# Reading an antibody interface against a MazEF toxin, swap by swap

Target sequence: MSLRRGEVWTLHGYPLPVVVVSGGMYNDQPQPHSVLAMPVLTAESLEAWTVPLADGQYAVVDRIRPYPKEDFRQRQRQIDARALAEVDTLLFKILATN

Starting antibody Fv: VH: EVQLQQSGPVLVKPGASVKISCKASGYTFTDYLMHWVRQSNGKSLEWIGRILPGSGRASYKHNFKDKASLTVDKSSSTAYMELHSLTSEDSAVYYCAREELEYWGQGTTLTVSS VL: QAVVTQESALTTSPGETVTLTCRSSTGAIDEDIYANWVQEKPDHLFTGLIAGTRQRFPGVPARFSGSLIGDKAALTITGAQTEDEAIYFCALTEGRTTVFGGGTKLTVL

This is the structural model for those sequences.
């Protein structure tokens, strides 16, 4: 199974889908057996660290974490390059703010 | 129609091992994980573990890690649970259930008696 | 590991609305926890009602609904019927681990 950056997937055992944000170099390594991803909400942007996606969905950027590759169930869609760039920008702001 | 058909009732002595089967039909076996659950004393349900049929990887409740071993045979769409070192405390009805707990097997009664 | 707590028994009457609750010992049930509701009828007949806290399975009567109320998962039966007399289990899943509650015996008189 190939997991690509920007793909939205449902997971076994989690109520929220996730968007993969780690790139192919990381994702295709034999270890770790996980990818980095963020939950996707369908609720309003009451969360402070979100990026709007299409169709009323939001990536929750500060909840980035590893997910085991074997837990990925069904691919739903690919988010566009603009949304990915906004995710990168917000993630770097979170990580680099002093 | 989704069906989960379990193997028949088992009577064994303490210290034995048994293997219970759960044959799935009516859906793509590898698309859904399978839970194993037991019911003792006619009421309480205990989650034992789950298995992803695609990879064969299982996760267990802590107290069942040494008691149960979950496997699958993808070619026959069958999940298996092996139970080890049985005692009378393990006497229960054992169920397989599909990922969202929406479809359950009919149950397999295990009796451990001296 | 989490302990999942449900009412041990509830009594209602036909036509009444009744709400069953499910609480985790480890904190509030939120968007990271997958709550399922399962009905057990006599002779070990198990049927799934709700997954993903809110999603009713196809074929489940519309009177059954799932929600969050405060820090708990809830199963509401709007207009209970005598056939709804059963044991109702909540199962909470976080990632790879699932924990069942003790079950609520619902009596419909």
């Amino acid at each position: 199974m190939s997991l690509r950056r920007g793909e939205v997937w449902t997971l076994h055992g989690y109520p929220l889908p996730v968007v993969v944000v780690s790139g192919g170099m990381y994702n295709d390594q034999p270890q770790p057996h996980s990818v980095l991803a963020m939950p996707v909400l369908t609720a309003e942007s009451l969360e402070a660290w979100t990026v709007p996606l299409a169709d009323g969905q939001y990536a929750v950027v500060d909840r980035i974490r590893p997910y085991p590759k074997e837990d990925f169930r069904q691919r739903q869609r690919q988010i566009d390059a603009r949304a990915l760039a906004e995710v990168d920008t917000l993630l770097f702001k979170i990580l680099a703010t002093n | 129609e989704v069906q989960l058909q379990q193997s028949g009732p088992v009577l064994v002595k303490p210290g034995a091992s048994v293997k219970i089967s759960c044959k799935a039909s009516g859906y793509t076996f590898t698309d859904y994980l399978m839970h194993w659950v037991r019911q003792s004393n006619g009421k309480s349900l205990e989650w034992i573990g789950r298995i992803l049929p695609g990879s064969g990887r299982a996760s267990y409740k802590h107290n069942f890690k040494d008691k149960a071993s979950l496997t699958v045979d993808k070619s026959s769409s069958t999940a298996y649970m092996e139970l080890h070192s049985l005692t009378s405390e393990d006497s229960a009805v054992y169920y397989c259930a599909r990922e969202e707990l929406e479809y359950w097997g009919q149950g397999t009664t295990l009796t451990v008696s001296s | 590991q989490a302990v999942v707590t449900q009412e041990s028994a509830l009594t209602t009457s036909p036509g009444e609305t009744v709400t069953l609750t499910c609480r985790s010992s480890t904190g509030a049930i939120d968007e990271d926890i997958y709550a399922n509701w399962v009905q057990e009828k006599p002779d070990h007949l198990f049927t799934g009602l709700i997954a993903g806290t809110r999603q009713r399975f196809p074929g489940v009567p519309a009177r059954f609904s799932g929600s969050l109320i405060g820090d708990k998962a809830a199963l509401t039966i709007t207009g209970a019927q005598t056939e709804d007399e059963a044991i109702y289990f909540c199962a909470l899943t976080e990632g790879r681990t699932t924990v069942f509650g003790g079950g609520t015996k619902l009596t419909v008189l």

The target is the mRNA-degrading endonuclease toxin of a MazEF toxin-antitoxin module from Actinomycetes. The site spans loop residues H12 to L16 and R63, strand residues L41, R65, P68 and R73, and the acidic helical pair E70 and D71.

Antibody residues are labelled heavy or light and numbered sequentially along each chain. All structures and binding effects here are model predictions, and experiments might show otherwise.

## Trial 1: heavy E99T

Would heavy E99T count as an affinity-maturing swap?

Prediction: No, it erodes affinity sharply. In CDR-H3, heavy E99 packs against and hydrogen-bonds to target H12 while forming a salt bridge with target R73. Threonine is shorter and uncharged, so it probably cannot serve both partners. The variant has no reliable pose.

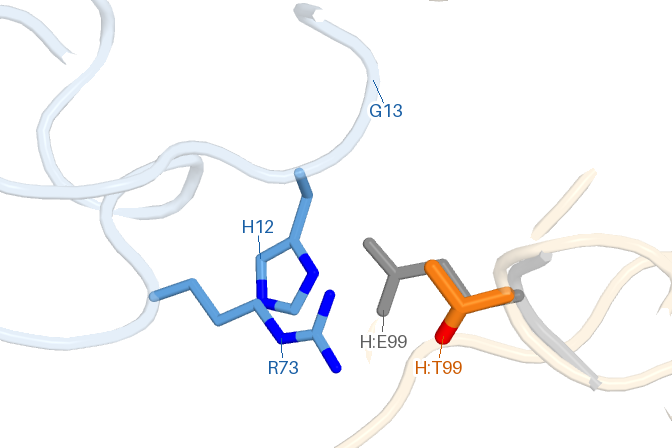
Heavy E99T overlaid on the earlier pose near target H12, G13 and R73, with the old side chain gray, the new one orange and target residues blue. Throughout, dashed lines are the polar contacts of just the one model drawn; only those that persist from model to model count as bonds in the text.

## Trial 2: heavy E99G

Would heavy E99G bind less well than the best design so far?

Prediction: Yes, far less well. Glycine removes the side chain that links target H12 and R73, and again no dependable pose emerges. Both results suggest that glutamate's reach and charge matter here.

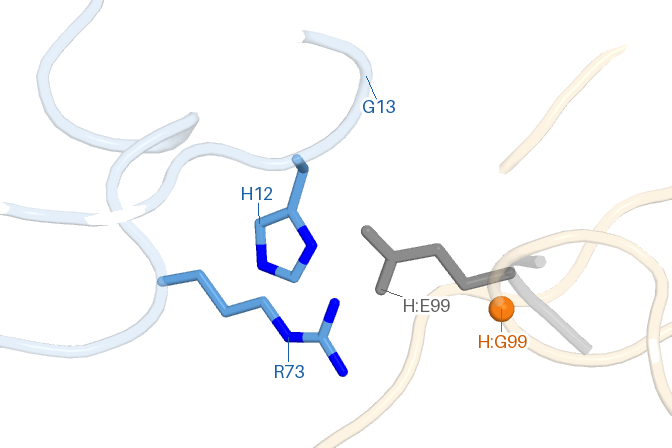
Heavy E99G overlaid on the earlier pose near target H12, G13 and R73.

## Trial 3: heavy L33Y + heavy E100R

Does heavy L33Y + heavy E100R raise binding?

Prediction: It doesn't; it lowers it. Heavy L33 in CDR-H1 rests on target H12, and heavy E100 in CDR-H3 pairs with target R73. Tyrosine may crowd the histidine and arginine may repel R73, but the pose is uncertain and neither swap is isolated.

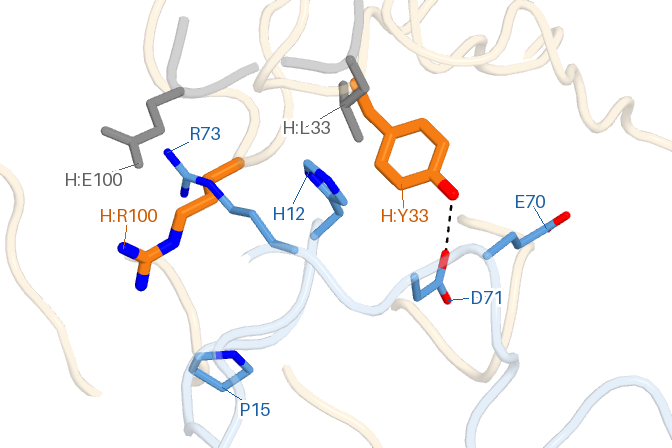
Heavy L33Y + heavy E100R near target H12, P15, E70, D71 and R73.

## Trial 4: heavy L33I

Would heavy L33I make this antibody a worse binder or a better one?

Prediction: Neither. Isoleucine packs against target H12 as leucine does, so a hydrophobic side chain of this size seems sufficient. The starting design remains the best so far.

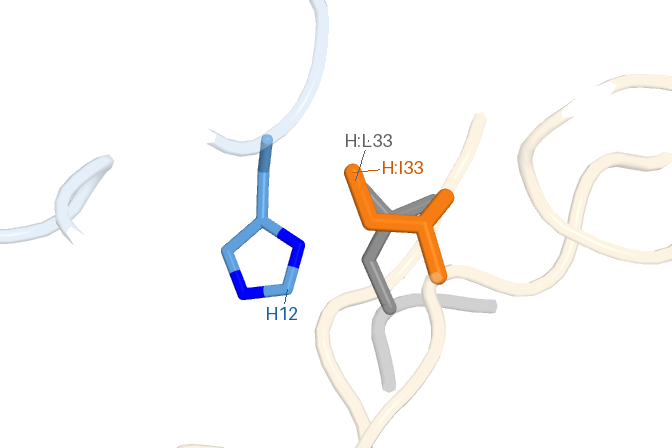
Heavy L33I beside target H12.

## Trial 5: light T93S

Does light T93S bring stronger binding than the best design so far?

Prediction: No; binding is about equal. Light T93 in CDR-L3 leans on target G13. Serine, a methyl group smaller, loses that contact, which apparently contributes little.

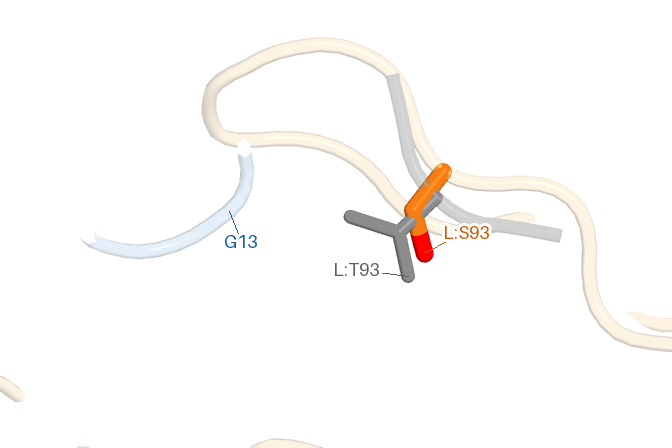
Light T93S beside target G13.

## Trial 6: heavy R50N + light E94L

Might heavy R50N + light E94L be expected to bind more poorly?

Prediction: No; binding should be similar. In CDR-H2, asparagine gives up heavy R50's salt bridge with target D71, and light R96 loses its bridge to D71 too. In CDR-L3, light E94 only grazes target G13, whereas leucine packs on target Y14. Gain and loss may cancel, and neither swap is kept.

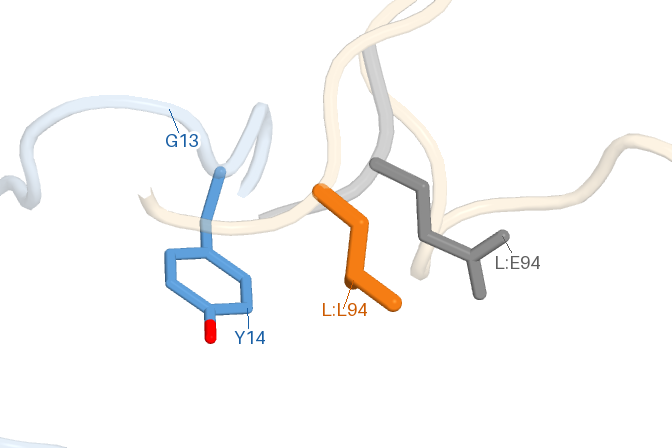
Light E94L near target G13 and Y14.

## Trial 7: heavy R57S + heavy E100D

Would heavy R57S + heavy E100D be considered affinity-maturing?

Prediction: Yes, the pair matures affinity. At heavy 57 in CDR-H2, arginine's packing and salt bridge with target E70 give way to a serine hydrogen bond. Heavy D100 keeps the bridge to target R73. Shorter side chains may cost less to hold still, but the contacts do not clearly explain the gain or assign it to either swap. Both carry forward.

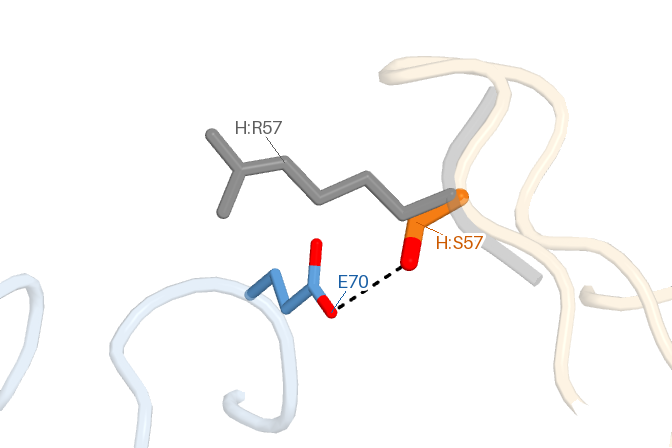
Heavy R57S beside target E70.

## Trial 8: heavy S57F + light I33L + light G95S

Would heavy S57F + light I33L + light G95S bind less well than the best design so far?

Prediction: Yes, less well. Phenylalanine cannot reproduce heavy S57's hydrogen bond to target E70. Light I33 in CDR-L1 brushes target P15, and light G95 in CDR-L3 skims target H12 to Y14, where room may be limited. With three swaps and no trustworthy pose, the cause stays open.

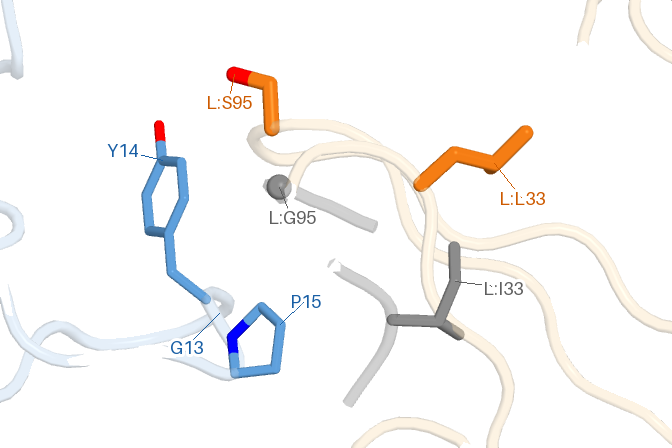
Light G95S + light I33L near target G13, Y14 and P15.

## Trial 9: light R96S

Does light R96S raise binding?

Prediction: It doesn't; it lowers it. Light R96 in CDR-L3 packs on target E70 and forms salt bridges with E70 and D71, while serine makes no lasting contact. Heavy D100 also loses target R73. A new hydrogen bond from heavy E99 to the target's G13 backbone apparently cannot compensate.

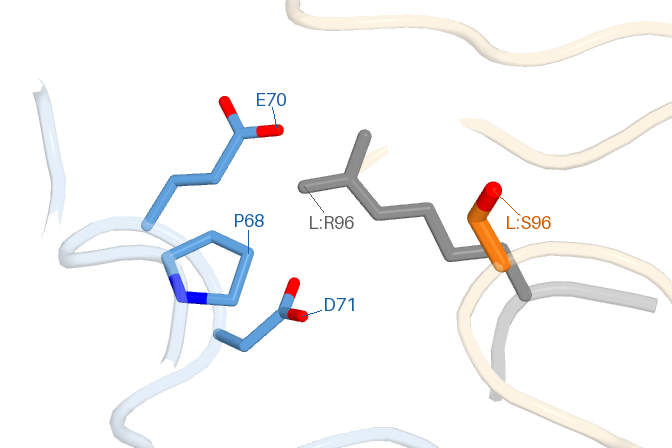
Light R96S near target P68, E70 and D71.

## Trial 10: light E31D

Would light E31D make binding worse or better?

Prediction: Neither. In CDR-L1, light E31 now only brushes target P15 and L16. Aspartate packs on L16 and bridges to target R63, but light D32 loses its own bridge to R63. One acid seems simply to replace another, and the swap is set aside.

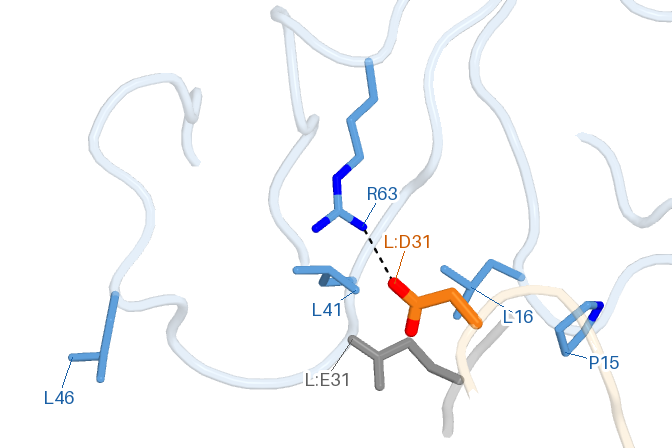
Light E31D near target P15, L16, L41, L46 and R63.

## Trial 11: light D32E

Does light D32E bring stronger binding than the best design so far?

Prediction: Yes, stronger binding results. This CDR-L1 position keeps its salt bridge with target R63 and now also packs against and hydrogen-bonds to target Y14. Glutamate's extra methylene probably provides the reach for both partners. The swap carries forward.

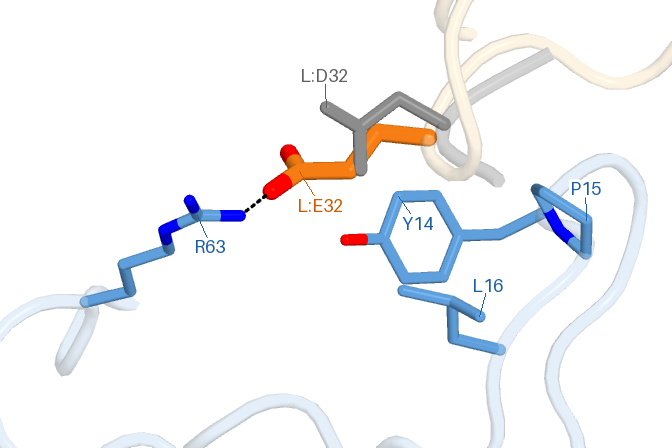
Light D32E near target Y14, P15, L16 and R63.

## Trial 12: light Y34M

Might light Y34M be expected to bind more poorly?

Prediction: No; it should bind better. Tyrosine and methionine at this CDR-L1 position both pack on target G13, Y14 and P15, so the contacts alone do not explain the gain. A flexible chain may follow the loop more closely than a rigid ring. The swap carries forward.

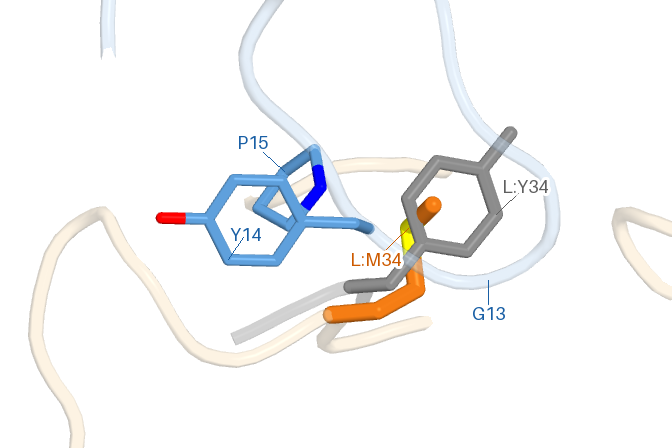
Light Y34M against target G13, Y14 and P15.

## Trial 13: light E31S

Would light E31S count as affinity-maturing?

Prediction: No, it erodes affinity. Serine packs on target L16, which glutamate merely grazes, but light E32 and light M34 both lose hold of target Y14. Removing an acid near target R63 may shift the CDR-L1 loop.

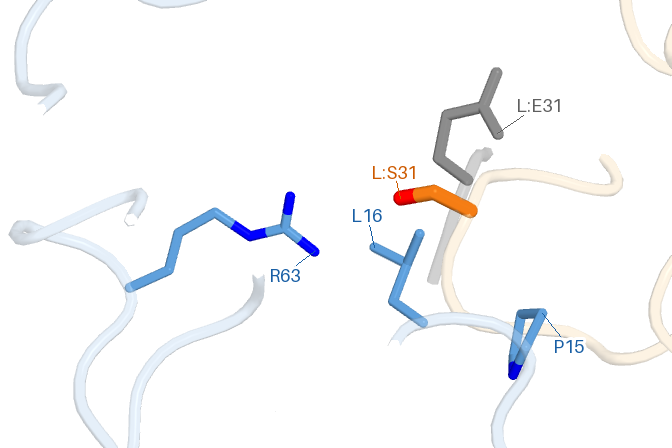
Light E31S near target P15, L16 and R63.

## Trial 14: heavy E102D + light E31D + light A35V

Would heavy E102D + light E31D + light A35V bind less well than the best design so far?

Prediction: No, it would bind better. Light D31 packs on target L16 and bridges to target R63, this time without displacing its neighbor, now light E32. Light M34 loses its packing on target Y14.

Heavy 102 in CDR-H3 and light 35 in CDR-L1 make no steady target contact before or after, so any effect is presumably indirect. Light E31D alone was neutral in an earlier background, and no single swap can take the credit. All three carry forward.

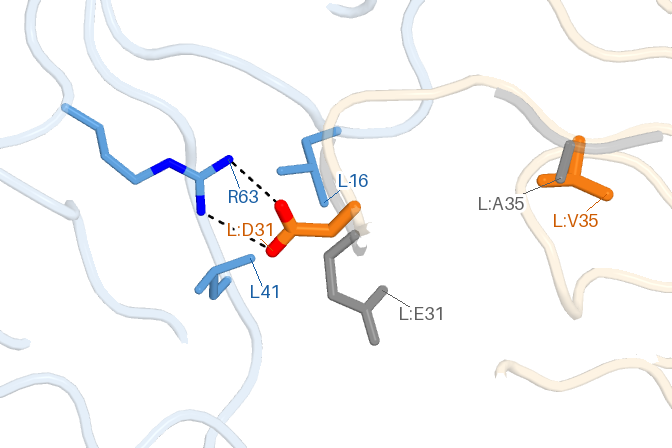
Light E31D + light A35V near target L16, L41 and R63.

## Trial 15: light R96L

Does light R96L raise binding?

Prediction: It doesn't; it lowers it. Leucine only skims target E70 and D71, forfeiting arginine's salt bridges. Light E32 gains packing on target R63 but lets go of target Y14. Since neither serine nor leucine substitutes for light R96, its charge and reach probably matter.

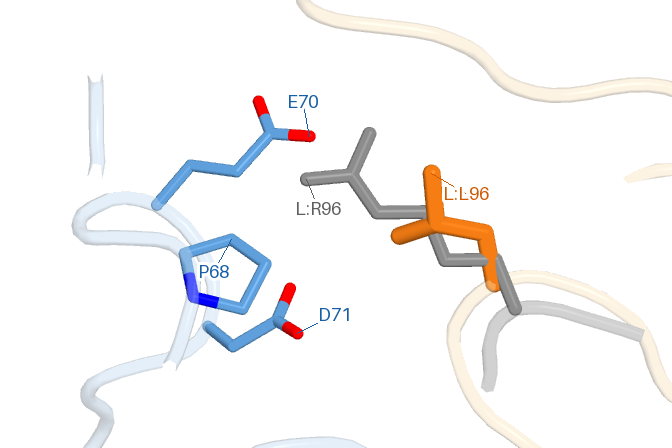
Light R96L near target P68, E70 and D71.

## Trial 16: heavy S57H

Would heavy S57H make binding worse or better?

Prediction: Neither. Histidine retains the hydrogen bond to target E70 and adds packing, with no clear benefit. The position seems to accept a larger polar side chain, and serine stays.

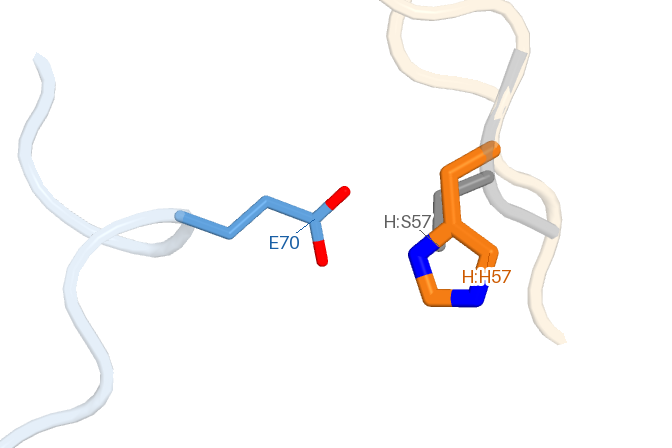
Heavy S57H beside target E70.

## Trial 17: heavy S57D + light D31G

Does heavy S57D + light D31G bring stronger binding than the best design so far?

Prediction: No, binding weakens greatly. Heavy D57 replaces a hydrogen bond with a negative charge close to target E70. Light G31 gives up the packing on target L16 and the bridge to target R63, while light E32 loses target Y14 and a salt bridge with target R65. Either swap, or both, could be responsible.

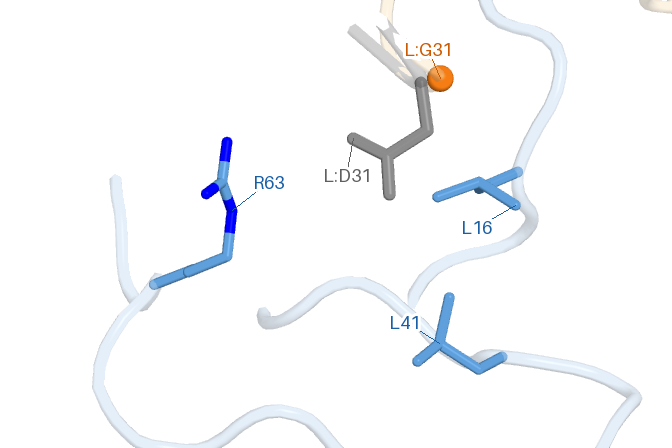
Light D31G near target L16, L41 and R63.

## The overall best design

The design from trial 14 is the best, with a confidently modelled interface and far better predicted binding than the start. It carries heavy R57S + E100D + E102D and light E31D + D32E + Y34M + A35V.

Final sequence: VH: EVQLQQSGPVLVKPGASVKISCKASGYTFTDYLMHWVRQSNGKSLEWIGRILPGSGSASYKHNFKDKASLTVDKSSSTAYMELHSLTSEDSAVYYCAREDLDYWGQGTTLTVSS VL: QAVVTQESALTTSPGETVTLTCRSSTGAIDDEIMVNWVQEKPDHLFTGLIAGTRQRFPGVPARFSGSLIGDKAALTITGAQTEDEAIYFCALTEGRTTVFGGGTKLTVL

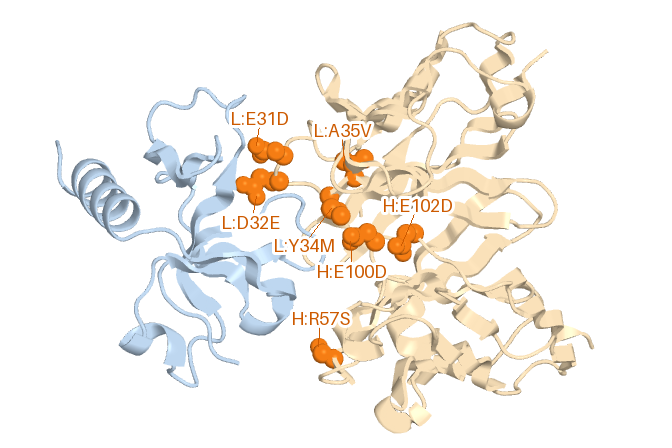
The final complex, with the target pale blue, the antibody pale orange and side chains that differ from the start as orange spheres.

## What this target wants

The predictions favor matching the target's charged patches. They favor glutamate at heavy 99, spanning target H12 and R73, with an acid beside it at heavy 100. Opposite target E70 and D71, they favor arginine at light 96 and a hydrogen-bond donor such as serine or histidine at heavy 57. Toward target R63, they favor acids at light 31 and 32, with glutamate at 32 also reaching target Y14 and R65.

For packing, the predictions favor methionine at light 34 against target G13 and P15, and leucine or isoleucine at heavy 33 against target H12.

They disfavor small neutral residues at heavy 99 and light 31, and uncharged ones at light 96. Like charges facing target E70 or R73, and tyrosine at heavy 33 or phenylalanine at heavy 57, also look worth avoiding, though these appear only alongside other swaps.